The starting design is a 74-residue minibinder that rests two of its helices against an HTH luxR-type domain-containing protein from Actinomycetes. All structures and outcomes described here are computed predictions, and none has been tested at the bench.

Target sequence: MPYVVERTFHPADSRLHQAWPAHVAHLRSLSGRGILVGGGLAGTGNGDILVIAVSDEVSLHRILRGDPLVRQGLIARTRIRSWNVEYGHSALTGREPEEPGAAPDALLTPHESRIARMVLSGMTNQQIAERLNVSCRAVEQHLTRMYRKLSISRRAQLAAALGATVPRFGIPQQERLTA

Starting design: SSLRPVDFSDKELRSFFRAYVAAGGSRFASLLLFKSLLASKGGLDSQLSEEEIERNFRRVVRLFRRDPEYWARP

Backbone model:
């Protein structure tokens, strides 16, 4: 569970640019160690936002005290929140990445995506098997591999795993072109 | 209207160049750091208009792009 750290710089501090290279080196070291998950300037331009993956606030404060901006008194205010990240990039959620370019929709082959849509429409395994002209066991094997790809164990979890934005249009033409 | 350019020393610009490189191409960060440079130079950040700050910033960035090896020297 990461911490979200919001910081404000002292306005127009004449030392900020001189400290900046060491500050960036510190952040890059934390990023390379998997501690800094994300970070950058806030949209206001007067501070930054850091997402830091450590186990407790004692560790968090130790990490923050190592920042050259903090050591030089260039941070005027710090606000810390814990964040239970449930959705987003795997670096934020703690979920292992599947493959390069593996967005949730990209994890499934076109064939698997067709089967997933049939499941979400309420078809039973036997109905899917009949539609695809395959055995029910083949459908079960496809579903088992799909659930492992999506890190789920049950049919009811499928809609949430695919991002819950299922198109409402009818059965697409791409089904059973070969079967 | 015509505005006088800020006269930076090479030492000042080499210090800023390191910050500019560390900013990694972010214009947002680079301008923040440029205002820090202006503050270090007699508080110019509060004396100049935003237009004057932007004009001087563009001029300095042009110098950096023209000869980055010169400005990278310690």
């Amino acid at each position: 569970m990461p911490y979200v750290v919001e910081r404000t710089f002292h306005p127009a501090d004449s030392r900020l640019h001189q400290a900046w290279p060491a500050h960036v080196a510190h952040l890059r070291s934390l990023s390379g160690r998997g501690i800094l998950v994300g970070g950058g300037l806030a949209g206001t331009g007067n501070g930054d936002i850091l997402v830091i993956a450590v186990s407790d606030e004692v560790s968090l404060h130790r990490i923050l005290r190592g920042d050259p901006l903090v050591r030089q008194g260039l941070i005027a205010r710090t606000r810390i929140r814990s964040w239970n990240v449930e959705y987003g990039h795997s670096a934020l959620t703690g979920r292992e990445p599947e493959e390069p370019g593996a967005a949730p929709d990209a994890l499934l082959t076109p064939h698997e995506s067709r089967i997933a849509r049939m499941v979400l429409s309420g078809m039973t395994n036997q109905q899917i098997a009949e539609r695809l002209n395959v055995s029910c066991r083949a459908v079960e094997q496809h579903l088992t591999r799909m659930y492992r790809k999506l890190s789920i164990s049950r049919r009811a979890q499928l809609a949430a795993a695919l991002g819950a934005t299922v198109p409402r249009f009818g059965i697409p033409q791409q089904e059973r072109l070969t079967a | 209207s015509s505005l006088r350019p800020v006269d930076f020393s090479d030492k000042e610009l080499r210090s800023f160049f390191r910050a500019y490189v560390a900013a990694g191409g972010s214009r947002f960060a680079s301008l923040l750091l440029f205002k820090s440079l202006l503050a270090s130079k007699g508080g110019l950040d509060s004396q100049l208009s935003e237009e004057e700050i932007e004009r001087n910033f563009r001029r300095v960035v042009r110098l950096f792009r023209r000869d980055p090896e010169y400005w990278a020297r310690p």

The binder's second helix supplies most of the interface. Its F28, L32 and L33 cover a largely hydrophobic patch that includes target F9, L16, W20 and L41. Further along, binder S36 hydrogen-bonds to the target backbone at D13, L16 and H17, binder L37 meets target H17, and binder A39 and S40 lie against the target loop around S14. From the first helix, A19 touches target H17, while A22 sits against target P21 and V24. Each round mutates the working design, meaning the best one so far, and is compared with it.

The first round examines L32Y, and predicted binding to the target is diminished by it. The leucine in the second helix contacts target F9, L16 and L41. Tyrosine keeps F9 and L16 but trades L41 for the target's G45 and N46. A larger ring with a polar tip probably fits this hydrophobic patch less well, and the leucine stays.

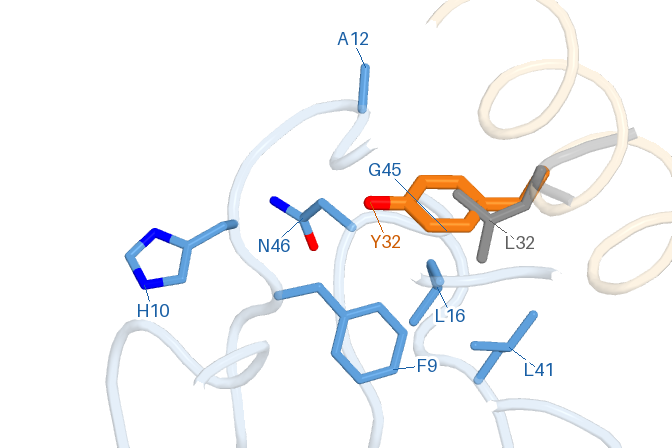
L32Y among target F9, L16, L41, G45 and N46, with the old side chain in gray, the new one in orange and target residues in blue. Each close-up shows one of several predicted models, with close polar atoms joined by dashes; the discussion ignores those that don't recur across predictions.

For the A19L/S40Y variant, predicted affinity declines sharply. Binder A19 originally lies against target H17, and binder S40 against target S14. With both enlarged, the binder cannot be placed reliably, so there are no new contacts to read. Crowding is plausible, though it cannot be pinned on either mutation.

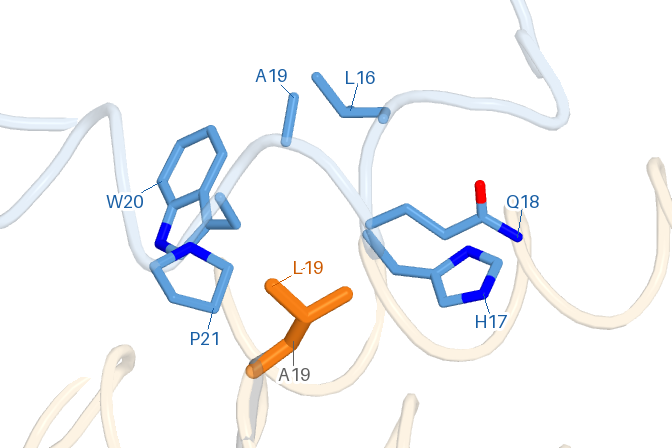
A19L near target H17, W20 and P21, with the variant laid onto the earlier design's pose.

A22L — predicted call: far worse. In the first helix, leucine touches target P21 and V24 just as alanine does, and binder A19 gains a contact with target W20. These contacts do not explain the drop, although the space against the target helix may suit only a short side chain.

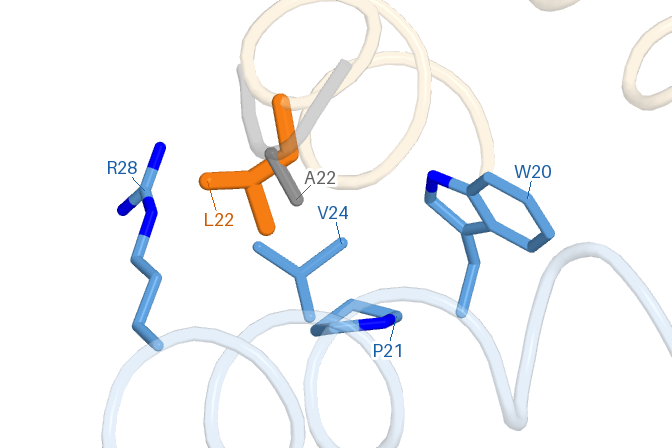
A22L beside target W20, P21, V24 and R28.

Here A39S is examined, and modelled binding is essentially unaffected. Serine keeps the alanine's contacts with target A12 and S14 and adds a hydrogen bond to the A12 backbone. Elsewhere, binder F28 loses touch with target L41 and G45. The gain and the losses may offset each other, and the mutation is not kept.

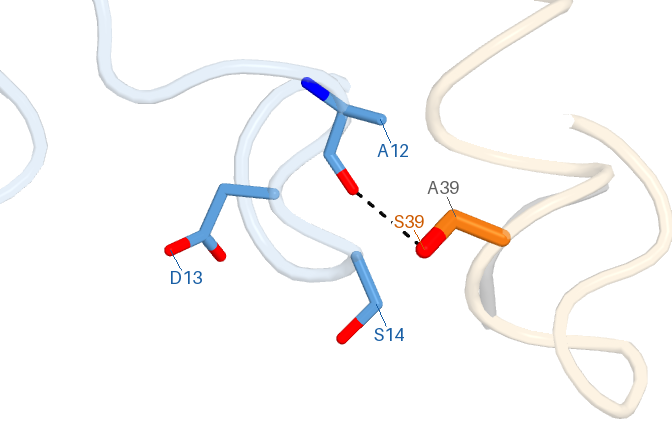
A39S next to target A12, D13 and S14.

For the R18L variant, computed affinity holds about steady. This first-helix position only grazes target P21 with either side chain, which may be why removing the charge matters so little. Binder F28 again slips away from target L41 and G45. The starting design remains the working design.

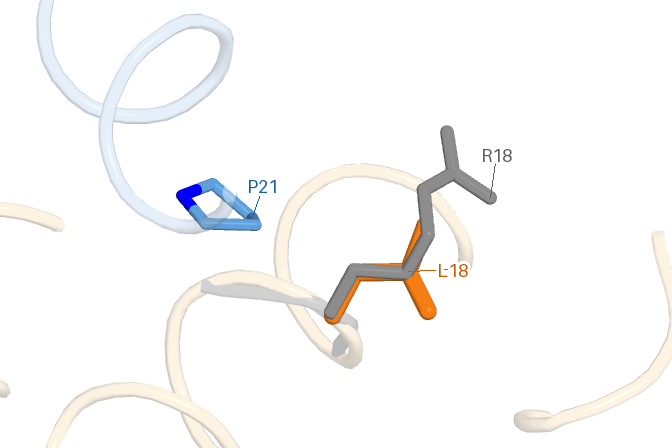
R18L with target P21.

A29T — predicted call: better. The alanine, in the second helix, hardly reaches target L41, whereas threonine rests against both W20 and L41. Its short, branched side chain probably fills space that alanine leaves empty beside these hydrophobic residues. A29T is carried into the working design.

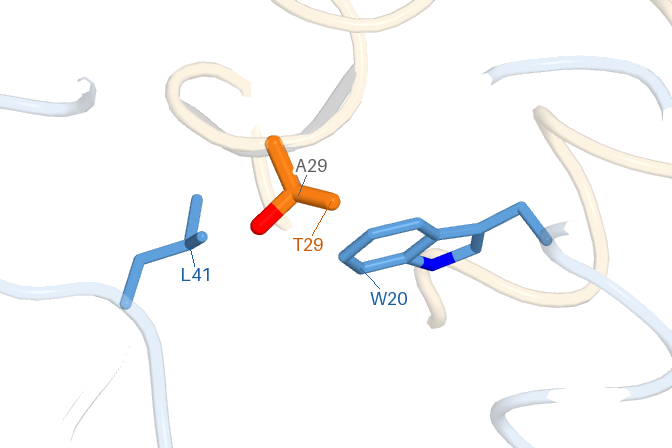
A29T with target W20 and L41.

This round examines A19N/F28L, and predicted binding is greatly diminished. Binder N19 hydrogen-bonds to the backbone of target H17 and leans on P21, while binder L28 keeps the phenylalanine's partners, target L41, G43 and G45. Binder L32 and D45 gain contacts with target W20 and A12, respectively. However, binder A22 leaves target P21 and V24, and binder L37 loses its backbone hydrogen bond to target H17. This suggests that the binder shifts on its site, and either mutation could be responsible.

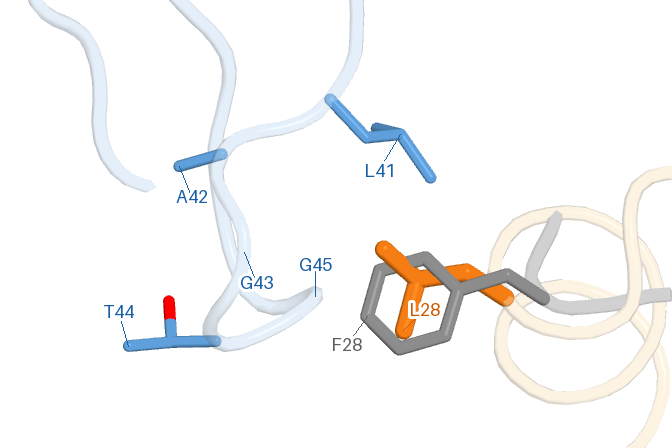
F28L beside the target stretch from L41 to G45.

For the A23S/L32A variant, expected affinity falls steeply. In the working design, A23 only brushes target W20, while L32 is seated against target F9, L16 and L41. The variant has no dependable bound arrangement. Stripping hydrophobic surface from position 32 is a likely cause, but the serine's effect is not separated from it.

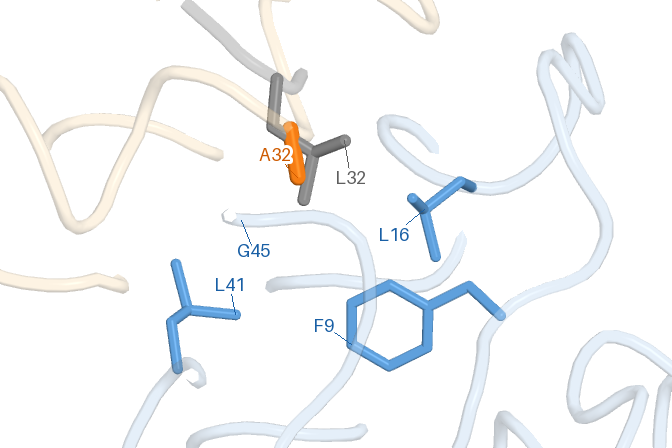
L32A with target F9, L16, L41 and G45.

A23V — predicted call: worse. Like alanine, valine stays on the fringe of the interface, just skimming target W20 and now V24. Binder A19 picks up target P21, and the backbone of binder A22 hydrogen-bonds to target R28. The added contacts leave the decline unexplained, and alanine is retained.

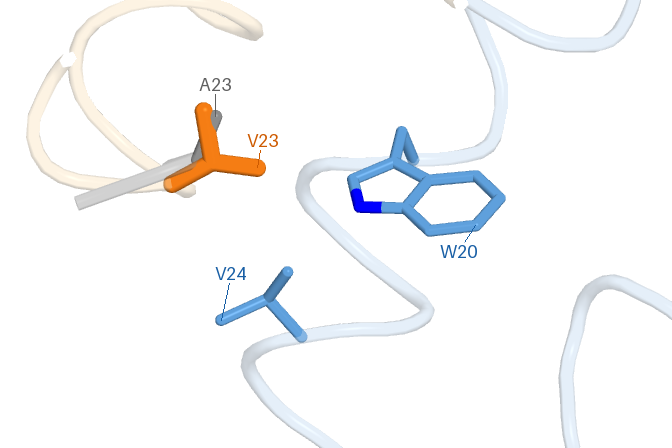
A23V near target W20 and V24, with the old binder laid onto the new pose.

Here S36V is examined, and it weakens modelled binding severely. Binder S36 hydrogen-bonds to the backbone of target D13, L16 and H17 and to the H17 side chain, where a loop runs into a helix. With valine, no trustworthy placement emerges. Backbone groups at the start of a helix often need polar partners, so the missing hydroxyl probably matters, perhaps along with valine's extra bulk.

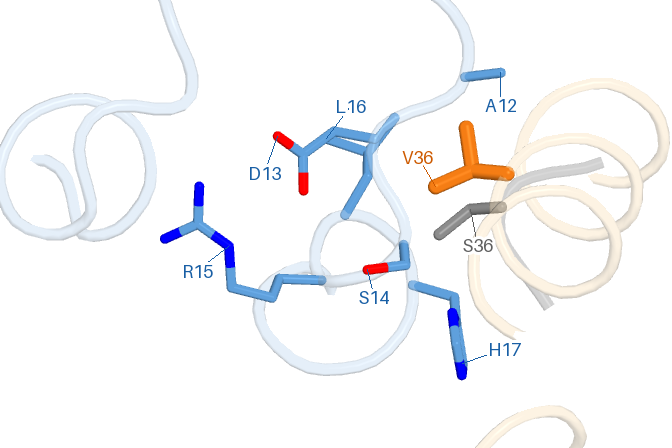
S36V near target D13, L16 and H17, with the variant laid onto the earlier design's pose.

For the S15E variant, predicted affinity improves. The serine in the first helix makes only glancing contact with target H17 and Q18. Glutamate lies against Q18 and hydrogen-bonds to it. Its greater length seems to bring a good acceptor within reach of the glutamine amide. S15E joins A29T in the working design.

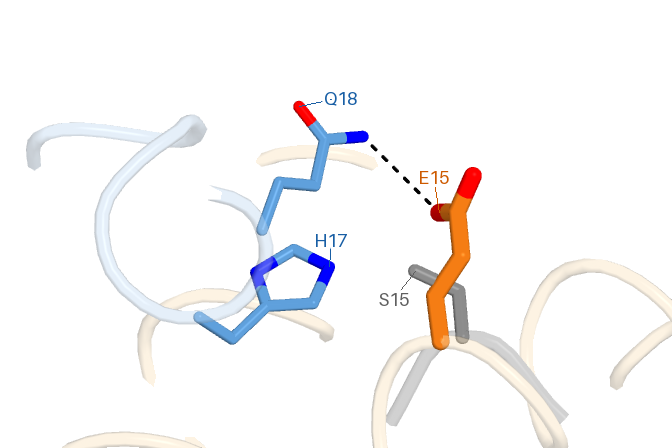
S15E with target H17 and Q18.

L32V/R58D — predicted call: better. Binder L32 at this stage touches target L16 and L41, and the shorter valine keeps only L41. Position 58, in the binder's third helix, has no lasting contact with the target as arginine or aspartate. The contacts offer no clear reason for the gain. Valine may fit more comfortably, or the charge reversal may help indirectly, so the two are carried forward together with neither given the credit.

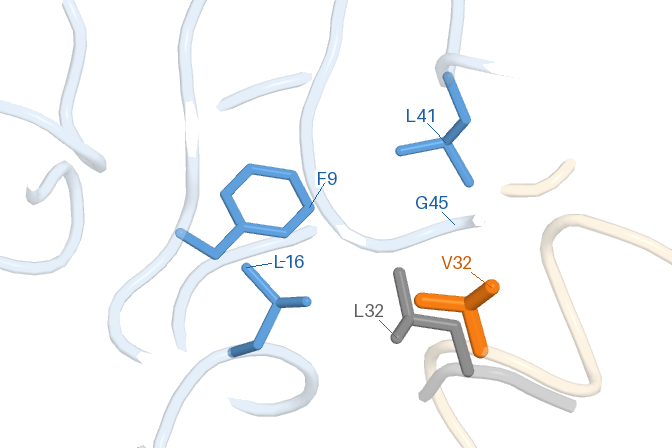
L32V among target F9, L16, L41 and G45.

This round examines A19Y, and computed binding is much diminished. The alanine's methyl group sits against target H17, and with tyrosine in its place the binder finds no well-defined position. Because the mutation is made alone, it points directly at position 19, which probably has too little room for an aromatic ring.

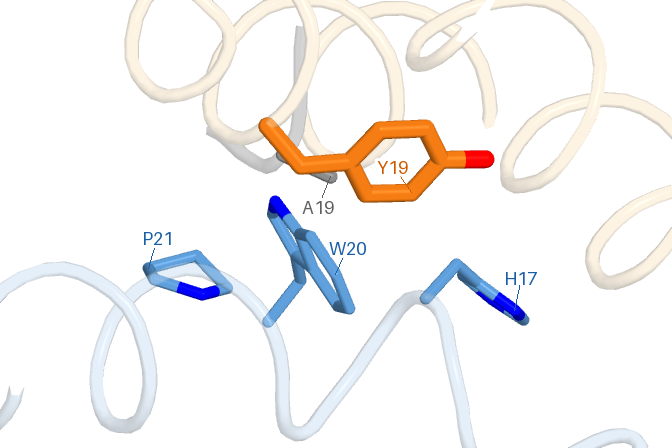
A19Y with target H17, W20 and P21.

For the A22I/A39Y variant, modelled affinity drops a long way. Binder I22 retains target P21 and V24, and binder Y39 spreads over target A12, D13 and S14, where alanine in the working design touches only S14. Nothing in these contacts accounts for the loss. The result echoes A22L and fits a size limit at position 22, but the tyrosine may also contribute.

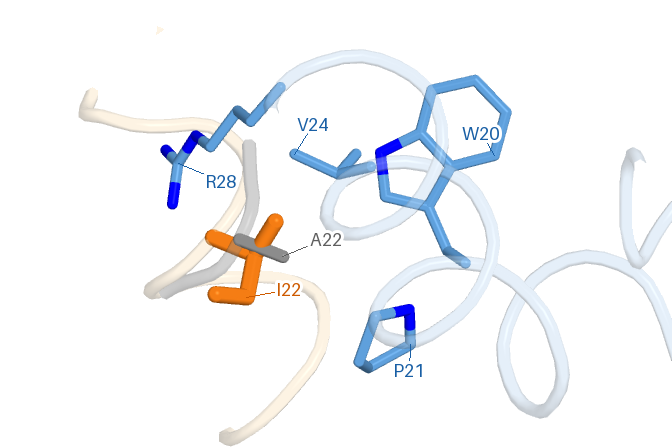
A22I beside target W20, P21, V24 and R28.

A19L/L37E — predicted call: far worse. Both original binder residues lie against target H17, one from each helix, and L37 also hydrogen-bonds to it through the backbone. The variant's placement is too uncertain to describe. Extra bulk at 19, a charge at 37, or both may disturb the fit around the histidine.

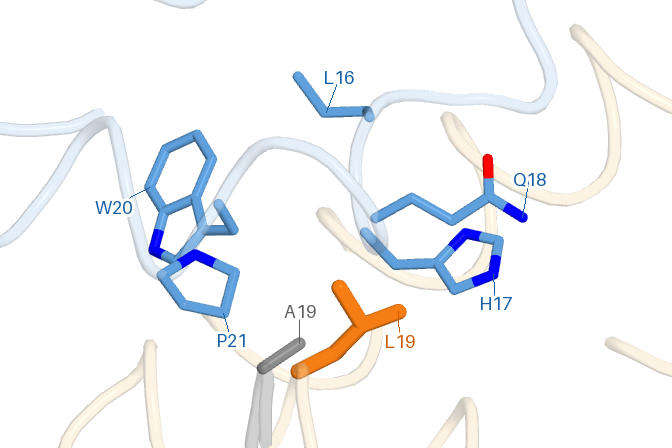
A19L near target L16, H17, Q18, W20 and P21, with the variant laid onto the earlier design's pose.

Here L37N is examined, and predicted binding is strongly reduced. Asparagine still touches target H17, but it hydrogen-bonds through its side chain where leucine uses the backbone. The polar amide is apparently a poor substitute for that backbone bond and for leucine's nonpolar surface against the ring. The working design keeps L37.

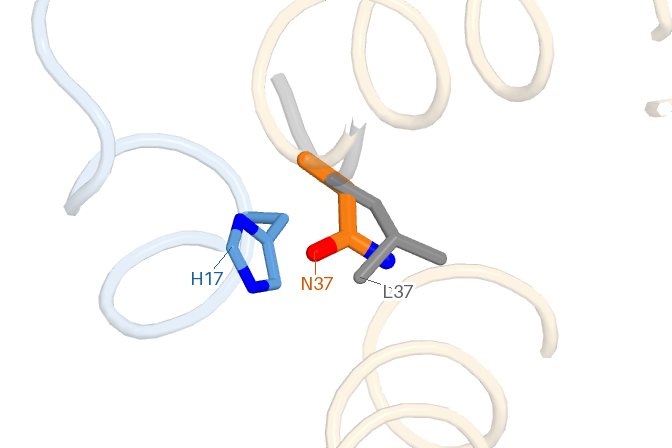
L37N with target H17.

The best design of the series is S15E/A29T/L32V/R58D. It is predicted to bind far better than the starting design, and its interface is modelled with confidence.

Final design: SSLRPVDFSDKELREFFRAYVAAGGSRFTSLVLFKSLLASKGGLDSQLSEEEIERNFDRVVRLFRRDPEYWARP

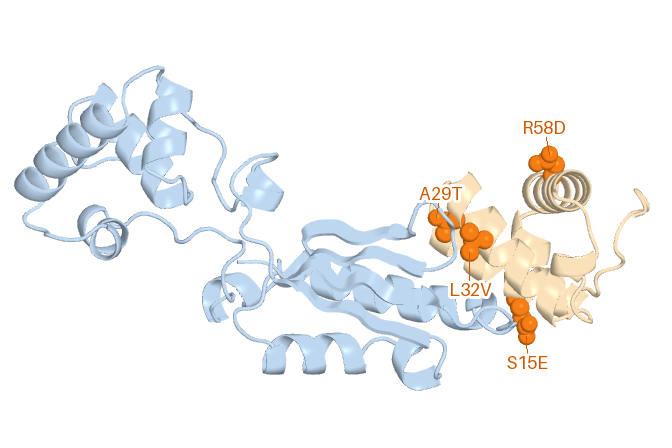
The whole final complex, with the target in pale blue, the binder in pale orange and the side chains that differ from the start as orange spheres.

The predictions favor a binder that fits closely around target H17 and covers the neighboring hydrophobic patch. Around the histidine, they favor serine at binder position 36 to bond with the target backbone, leucine at 37 and alanine at 19. On the patch formed by target L16, W20 and L41, the best design uses F28, T29, V32 and L33. Threonine at 29 helps on its own, while a medium-sized aliphatic residue seems to suit 32, although valine is tested only alongside R58D. In the first helix, glutamate at 15 is favored for reaching target Q18, and alanine at 22 for lying against target P21 and V24.

The predictions argue against larger side chains at binder positions 19 and 22, valine at 23 or 36, tyrosine at 32 and polar replacements for L37. Leucine at 18 and serine at 39 are tolerated without benefit. On this target, added contacts alone do not ensure better predicted binding, and extra size appears most useful where a short side chain, as at 15 or 29, falls just shy of a chemically suitable partner.